The target is a plasmid stabilization system protein from Methanospirillum, possibly a single domain of it: MYTLHYSNHAKRALKNLDHQVGKRIYQILESIKENPRAHIEEMKRPKGAEILYKYRIGEYRVIMSLYDNELVVLVIDIGPRRIIYKKYGGKG

The starting binder is a nanobody, numbered sequentially along its chain: QVQLQESGGGLVQAGGSLRLSCAASGNTFSDSSMGWYRQAPGKEREFVAAIYDSGLTRYADSVKGRFTISRDNAKNTVYLQMNSLKPEDTAVYYCASDFGKYWGQGTQVTVSS

Modelled complex:
């Protein structure tokens, strides 16, 4: 039902991972698009920032936006937990 | 660090057009997200439009077909072409980047009857 759309940044991040890790993450993302809200968590963000979601895969985090009206999951970034929290996180 | 500067706001009659510009300076890892939001007096800030590095664009239902977001990567500038303006479009329009991490100061758009 939802379509996955990868940002250019997310595509590069996925290609830069070890091949087996990247393949596993890709397969998991394809599986969650059937019901993405059942699997993802809202991420704490700076005040006023757009709502983003995270999905945990081992030490990696996948950052996404959901657009229910368009039925789109936008994969924004994929990376180690610490780097992802530095980029997108914040106490809200 | 990112700095955003909006321009192009003003007073316009209903049915008219305006083009807003947002110049971004500085480096962000997430040049992938530029967007416009607006806030009318007494209302919450609302989403208007966004453009992503993949070419995907999104619009609020209230502006679809009337507003067009575009991007000039060479100038690091995002535009909002606003056509068929209505008094309900009156608001301060804000440019945002990095999914709302960085914000401009806003530009006033006033649409008169």
């Amino acid at each position: 039902m939802y379509t996955l759309h990868y940002s250019n940044h997310a595509k590069r991040a996925l290609k830069n991972l070890d091949h087996q890790v990247g393949k596993r993450i890709y397969q998991i993302l394809e599986s969650i698009k059937e019901n993405p809200r059942a699997h993802i968590e809202e991420m704490k963000r700076p005040k006023g920032a757009e709502i983003l979601y995270k999905y945990r895969i081992g030490e990696y985090r996948v950052i996404m936006s959901l657009y229910d009206n368009e039925l789109v999951v936008l994969v924004i970034d994929i990376g180690p937990r610490r780097i992802i929290y530095k980029k997108y996180g914040g106490k809200g | 660090q990112v700095q955003l500067q909006e321009s192009g706001g003003g007073l316009v009659q209903a049915g008219g057009s305006l083009r807003l510009s947002c110049a971004a300076s500085g480096n962000t890892f997430s040049d992938s997200s530029m967007g416009w939001y607006r806030q009318a007096p007494g209302k919450e800030r609302e989403f208007v439009a966004a453009i992503y590095d993949s070419g995907l664009t999104r619009y609020a239902d209230s502006v679809k077909g009337r507003f067009t977001i575009s991007r000039d990567n060479a100038k690091n500038t995002v535009y909002l072409q606003m056509n068929s303006l209505k008094p309900e479009d009156t608001a301060v329009y804000y440019c945002a980047s990095d999914f709302g991490k960085y914000w401009g100061q806003g530009t006033q758009v006033t649409v008169s009857s």

The site spans strands carrying the target's His5, Tyr6, Ser65, Leu66, Tyr67, Leu74 and Ile76, helical residues Asn8, His9, Arg12 and Tyr88, and loop residues Ser7, Arg45, Lys47 to Glu50 and Leu52. The nanobody initially meets it with Tyr52, Asp53, Leu56 and Arg58 of CDR2, and Phe99 of CDR3. Every structure and outcome here is a prediction, with no binding measurements behind it.

## Round 1: position 29

We begin by changing the binder's Phe29 to Trp, in CDR1, and the calculation favors it. Neither ring keeps steady contact with the target. The binder's Leu56 gains contact with target Val72, but any link to the mutation is unclear. This becomes the working design.

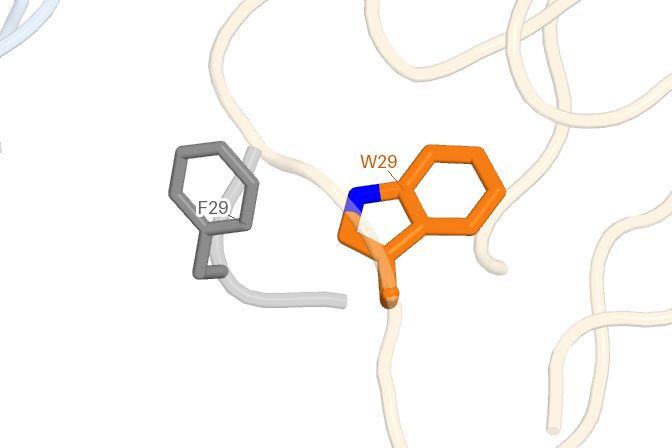
Phe29 to Trp, with the old binder overlaid on the new pose and no target residue near enough to draw; close-ups show old side chains in gray, new ones in orange and target residues in blue. Here and below, any dashes link polar atoms that lie close in one sampled model; the discussion ignores those that don't recur across predictions.

## Round 2: positions 29 and 58

Trp29 to Phe comes with Arg58 to Pro, and the pair is strongly disfavored. The binder can no longer be placed reliably. Arg58 had rested against the target's Tyr67 and formed a salt bridge with Glu70. Since Phe29 merely restores the starting residue, suspicion falls on proline, which removes the charge and constrains the backbone.

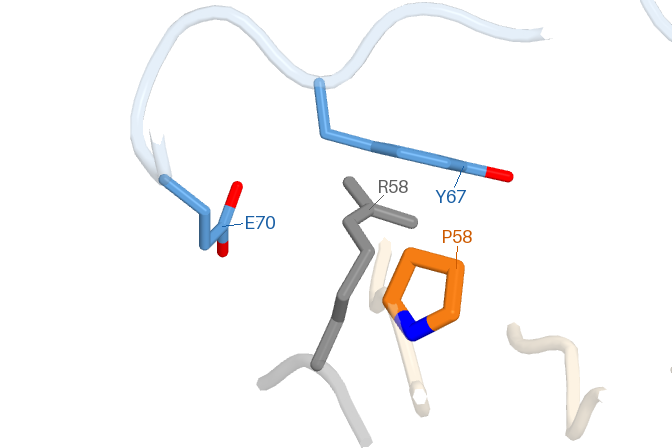
Arg58 to Pro, with target Tyr67 and Glu70.

## Round 3: positions 32 and 56

With Ser32 to Asp and Leu56 to Gln, the modelled interaction gets much weaker, and no dependable pose emerges. Ser32, in CDR1, had no stable contact, while Leu56 lay against the target's His5, Tyr67 and Val72. A polar amide may suit that patch poorly, though the added charge could also be responsible.

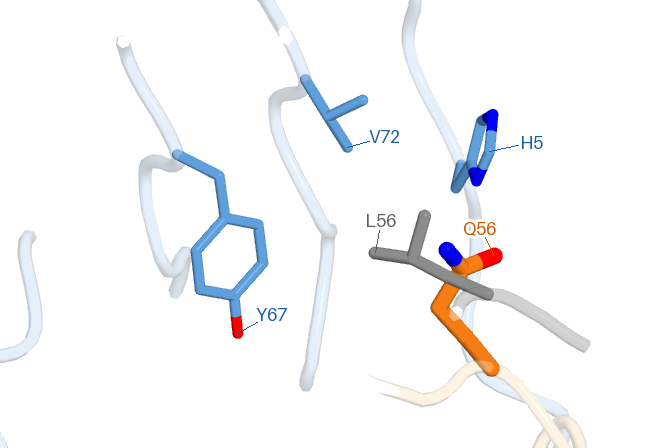
Leu56 to Gln, with target His5, Tyr67 and Val72.

## Round 4: positions 32 and 100

Next come Ser32 to Phe and Gly100 to Pro. The calculation heavily disfavors them and leaves the binder's placement uncertain. Gly100, in CDR3, only grazed the target's Gly48 to Glu50. Proline might distort the loop beside the binder's Phe99, or the new ring might crowd CDR1.

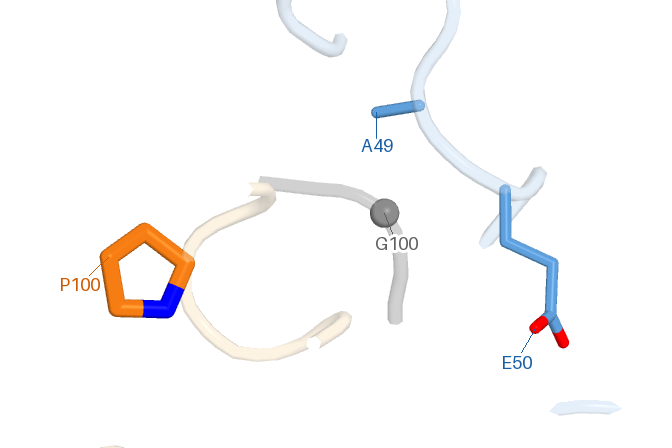
Gly100 to Pro, overlaid on the earlier pose, with target Ala49 and Glu50.

## Round 5: positions 52 and 58

Tyr52 to Phe and Arg58 to Ile make the modelled interaction far weaker. Phe52 still touches the target's Tyr67 and Leu74, but loses the hydrogen bond to Tyr67. Ile58 contacts Tyr67, Glu70 and Val72 without the salt bridge, and the binder's Asp61 now lies near the like-charged Glu70. Nonpolar contact apparently fails to replace the polar interactions, and we keep the round 1 design.

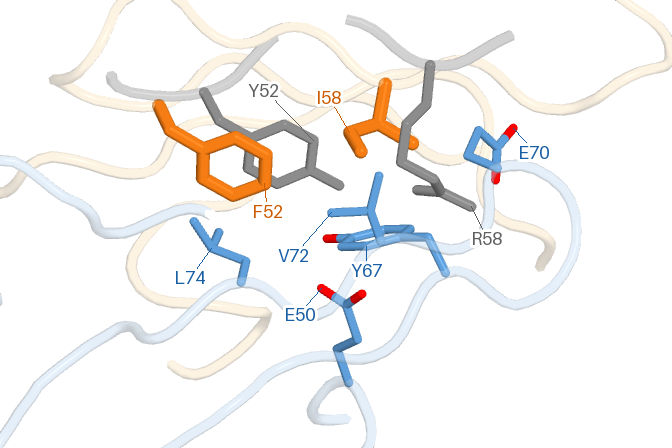
Arg58 to Ile and Tyr52 to Phe, with target Glu50, Tyr67, Glu70, Val72 and Leu74.

## Round 6: positions 54 and 58

Now we take Ser54 to Asn and Arg58 to Asn, and the modelled interaction gets stronger. Where Ser54 only brushed the target, Asn54 hydrogen-bonds to the backbone of Tyr6 and rests against Ser7. Asn58 exchanges the Glu70 salt bridge for a hydrogen bond to target Glu50.

The pose shifts too. The binder's framework Phe47 forms a backbone-to-backbone hydrogen bond with target Gly48 and lies against Glu50, while the binder's Tyr52 leaves Tyr67 and reaches Ile76. We cannot divide the credit, and both mutations enter the working design.

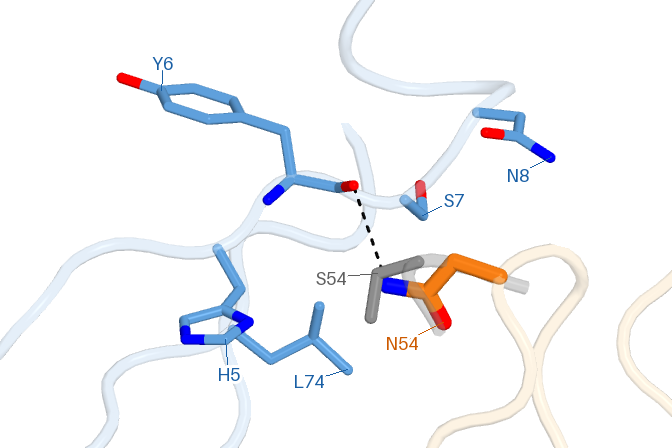
Ser54 to Asn, with target His5, Tyr6, Ser7, Asn8 and Leu74.

## Round 7: positions 29 and 50

Trp29 to Phe, this time with Ala50 to Asn, is favored by the calculation. Position 29 still makes no lasting contact. In CDR2, Ala50 scarcely reached the target's Glu50, whereas Asn50 hydrogen-bonds to it, and the binder's Phe47 adds contact with target Ala49. An amide donor facing a carboxylate is a plausible explanation, though it is not tested alone. Both mutations carry forward.

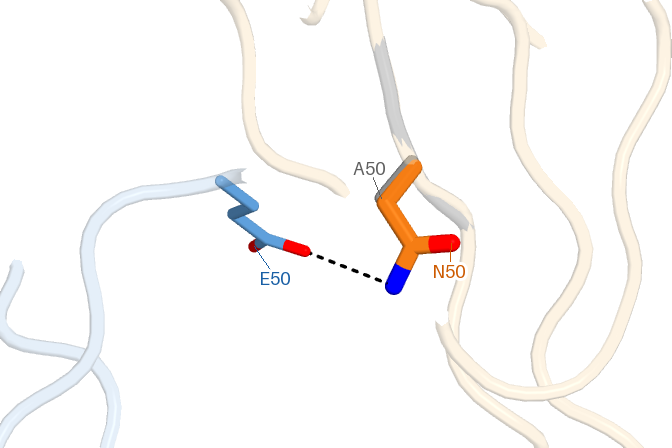
Ala50 to Asn, with target Glu50.

## Round 8: positions 53 and 99

The calculation strongly disfavors Asp53 to Ala combined with Phe99 to Tyr, and finds no trustworthy pose. Asp53 had hydrogen-bonded to the backbone of the target's Asn8 and His9, which alanine's side chain cannot do. Phe99 sat against target Leu52, Ile76 and Tyr88, a largely nonpolar surface where a hydroxyl may be unwelcome. Either could matter.

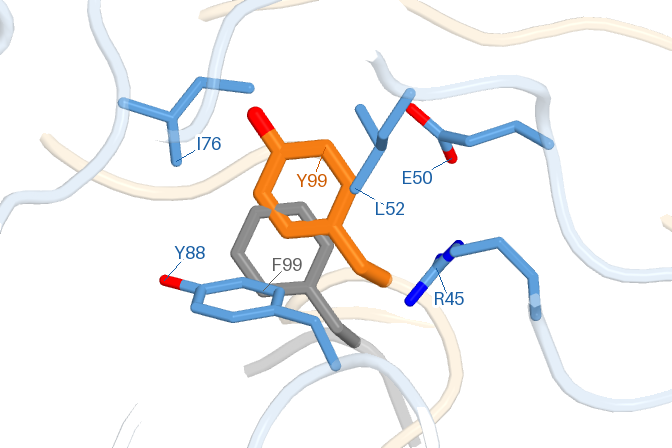
Phe99 to Tyr, with target Arg45, Glu50, Leu52, Ile76 and Tyr88.

## Round 9: positions 56 and 58

After Leu56 to Ser and Asn58 to His, the modelled interaction is much weaker, with the docking unresolved. Serine is probably too small and polar to replace leucine against the target's His5 and Leu74. Histidine may also fail to reproduce Asn58's hydrogen bond to target Glu50.

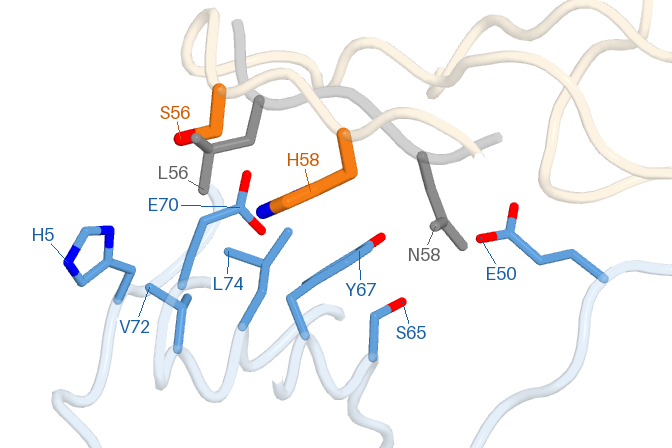
Asn58 to His and Leu56 to Ser, with target His5, Glu50, Ser65, Tyr67, Glu70, Val72 and Leu74.

## Round 10: positions 57 and 58

Thr57 to Gln and Asn58 to Lys, both in CDR2, strengthen the modelled interaction. Position 57 keeps its hydrogen bond to the target's Tyr67, made through the binder's backbone. Lys58 gives up target Glu50, instead hydrogen-bonding to the backbone of Leu66 and lying along Tyr67. Lysine's long chain and terminal donor seem suited to that combination. The binder's Tyr52 also gains a hydrogen bond to target Ser65. The pair joins the working design.

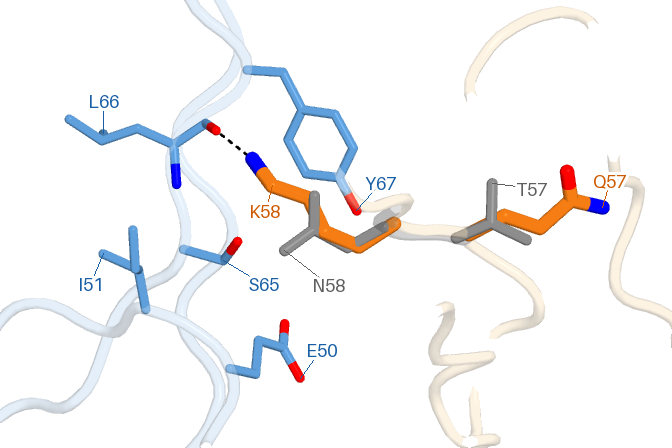
Asn58 to Lys and Thr57 to Gln, with target Glu50, Ile51, Ser65, Leu66 and Tyr67.

## Round 11: positions 52 and 56

Tyr52 to Phe, paired with Leu56 to Ile, is heavily disfavored. The ring stays against the target's Leu74 and Ile76, but its hydrogen bonds to Glu50 and Ser65 disappear. Ile56 retains leucine's contacts with target His5 and Leu74 and adds Tyr67. The missing hydroxyl looks the likelier cause.

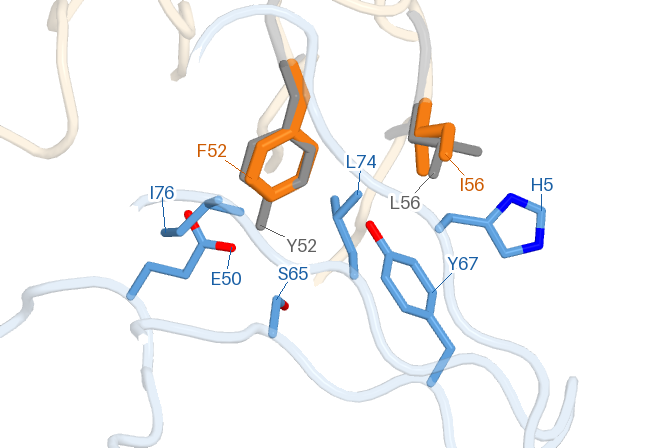
Tyr52 to Phe and Leu56 to Ile, with target His5, Glu50, Ser65, Tyr67, Leu74 and Ile76.

## Round 12: position 53

Asp53 to Asn, on its own, makes the modelled interaction far weaker. Asn53 holds no steady contact, so the hydrogen bonds to the target's Asn8 and His9 are gone. The binder's Tyr52 also loses its hydrogen bonds, and new contacts elsewhere do not compensate.

Why should so similar a shape fare so differently? Those target residues begin a helix, where exposed backbone NH groups welcome a negative charge. Aspartate probably caps that helix in a way the neutral amide cannot match.

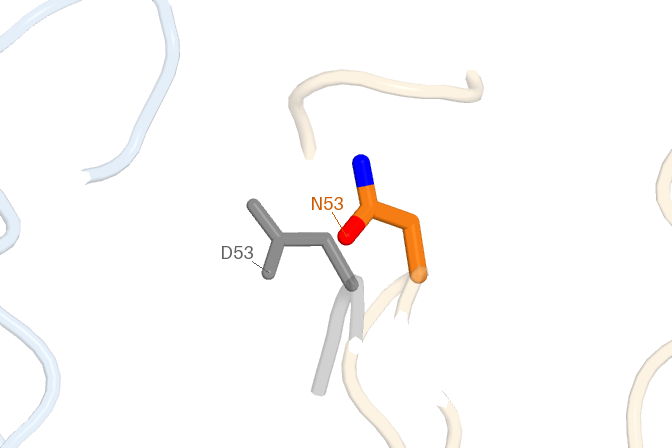
Asp53 to Asn, with the old binder overlaid on the new pose and no target residue near enough to draw.

## Round 13: positions 31 and 99

We try Asp31 to Glu with Phe99 to Asp, and the calculation strongly disfavors them. In CDR1, Asp31 had a salt bridge to the target's Arg12, which the longer Glu31 hardly contacts. Asp99 keeps target Tyr88 but loses Leu52 and Ile76, and brings negative charge close to Glu50. Both changes plausibly cost something.

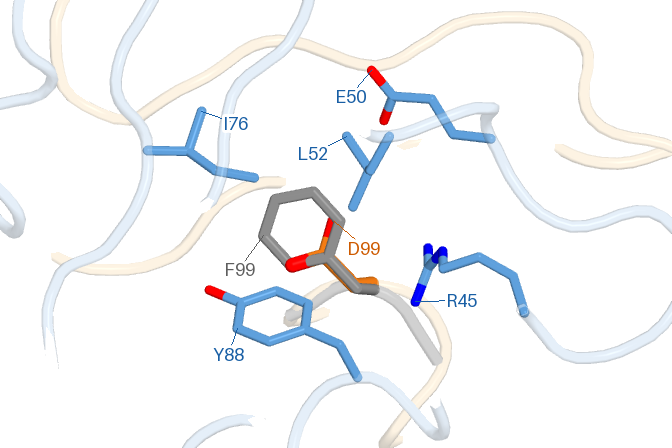
Phe99 to Asp, with target Arg45, Glu50, Leu52, Ile76 and Tyr88.

## Round 14: positions 53 and 56

Asp53 to Thr and Leu56 to Arg greatly weaken the modelled interaction, leaving no reliable pose. Threonine removes the carboxylate from the target's helix, which may be enough, given round 12. Arginine also puts a bulky charged group where leucine met target His5 and Leu74.

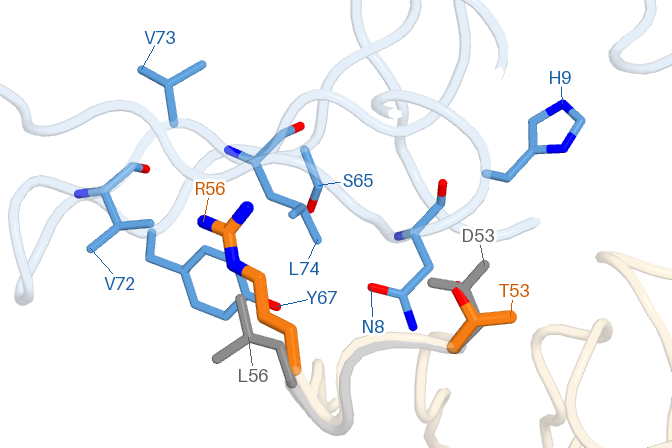
Asp53 to Thr and Leu56 to Arg, overlaid on the earlier pose, with target Asn8, His9, Ser65, Tyr67, Val72, Val73 and Leu74.

## Round 15: positions 52 and 53

The combination of Tyr52 to Met and Asp53 to His is strongly disfavored, and the binder's position becomes uncertain. Methionine lacks the hydroxyl that reached the target's Glu50 and Ser65, and histidine lacks the negative charge that faced Asn8 and His9. Their separate costs are unknown.

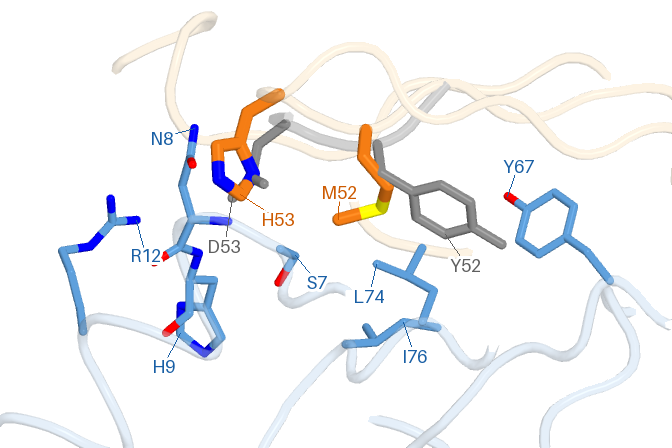
Tyr52 to Met and Asp53 to His, overlaid on the earlier pose, with target Ser7, Asn8, His9, Arg12, Tyr67, Leu74 and Ile76.

## Round 16: position 56

Leu56 to Ile, now alone, leaves the modelled interaction essentially unchanged, and the working design keeps leucine. Isoleucine preserves the contacts with target His5 and Leu74 and adds Tyr67. This points to Tyr52 to Phe as the costly mutation in round 11. The binder's Tyr52 also loses its hydrogen bond to target Ser65 here without evident penalty, suggesting that its bond to Glu50 matters more.

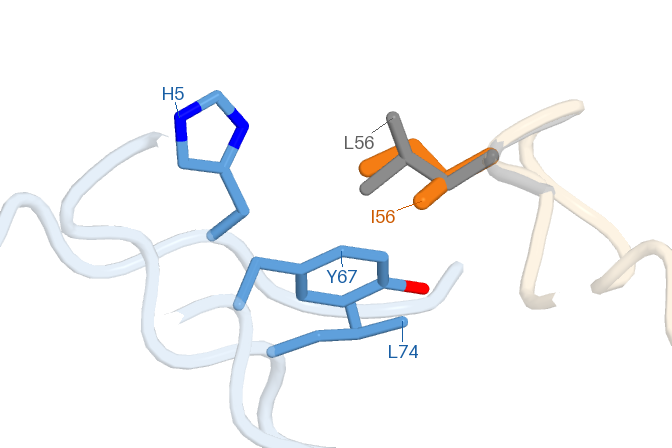
Leu56 to Ile, with target His5, Tyr67 and Leu74.

## What this target wants

The best design overall comes from round 10: QVQLQESGGGLVQAGGSLRLSCAASGNTFSDSSMGWYRQAPGKEREFVANIYDNGLQKYADSVKGRFTISRDNAKNTVYLQMNSLKPEDTAVYYCASDFGKYWGQGTQVTVSS

It differs from the start by Ala50 to Asn, Ser54 to Asn, Thr57 to Gln and Arg58 to Lys. The calculation favors it by a wide margin over the start, and its interface is predicted with confidence.

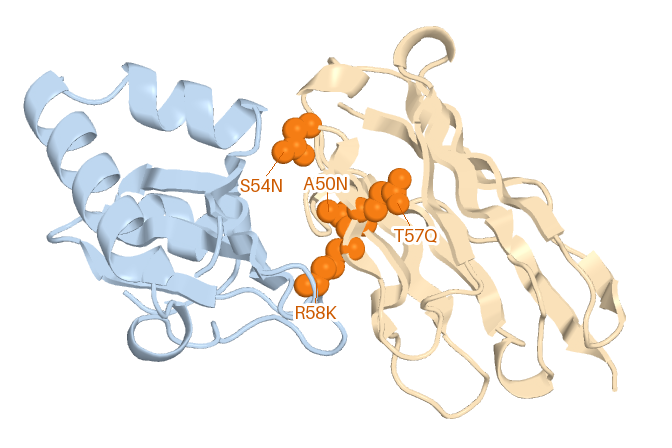
The final complex, with the target pale blue, the binder pale orange and side chains that differ from the start as orange spheres.

The predictions most clearly favor aspartate at binder position 53, facing the backbone of target Asn8 and His9, and tyrosine at 52, with its ring against Leu74 and Ile76 and its hydroxyl toward Glu50. They favor leucine or isoleucine at 56, over the target's His5 and Leu74, and retaining Phe99 against its Leu52, Ile76 and Tyr88.

Around this core, the favored design reaches the target's backbone with side chains that can donate hydrogen bonds: Asn54 to Tyr6, and Lys58 to Leu66. The binder's own backbone links Gln57 to target Tyr67 and Phe47 to target Gly48. Salt bridges join binder Asp31 to target Arg12, and framework Glu44 to target Lys47. Asn50 stays, although its hydrogen bond is not among the final contacts.

The predictions argue against losing the charge at binder position 53 or the hydroxyl at 52. More tentatively, since these mutations come only in pairs, they disfavor polar or charged residues at 56, aspartate or tyrosine at 99, and proline at 58 or 100.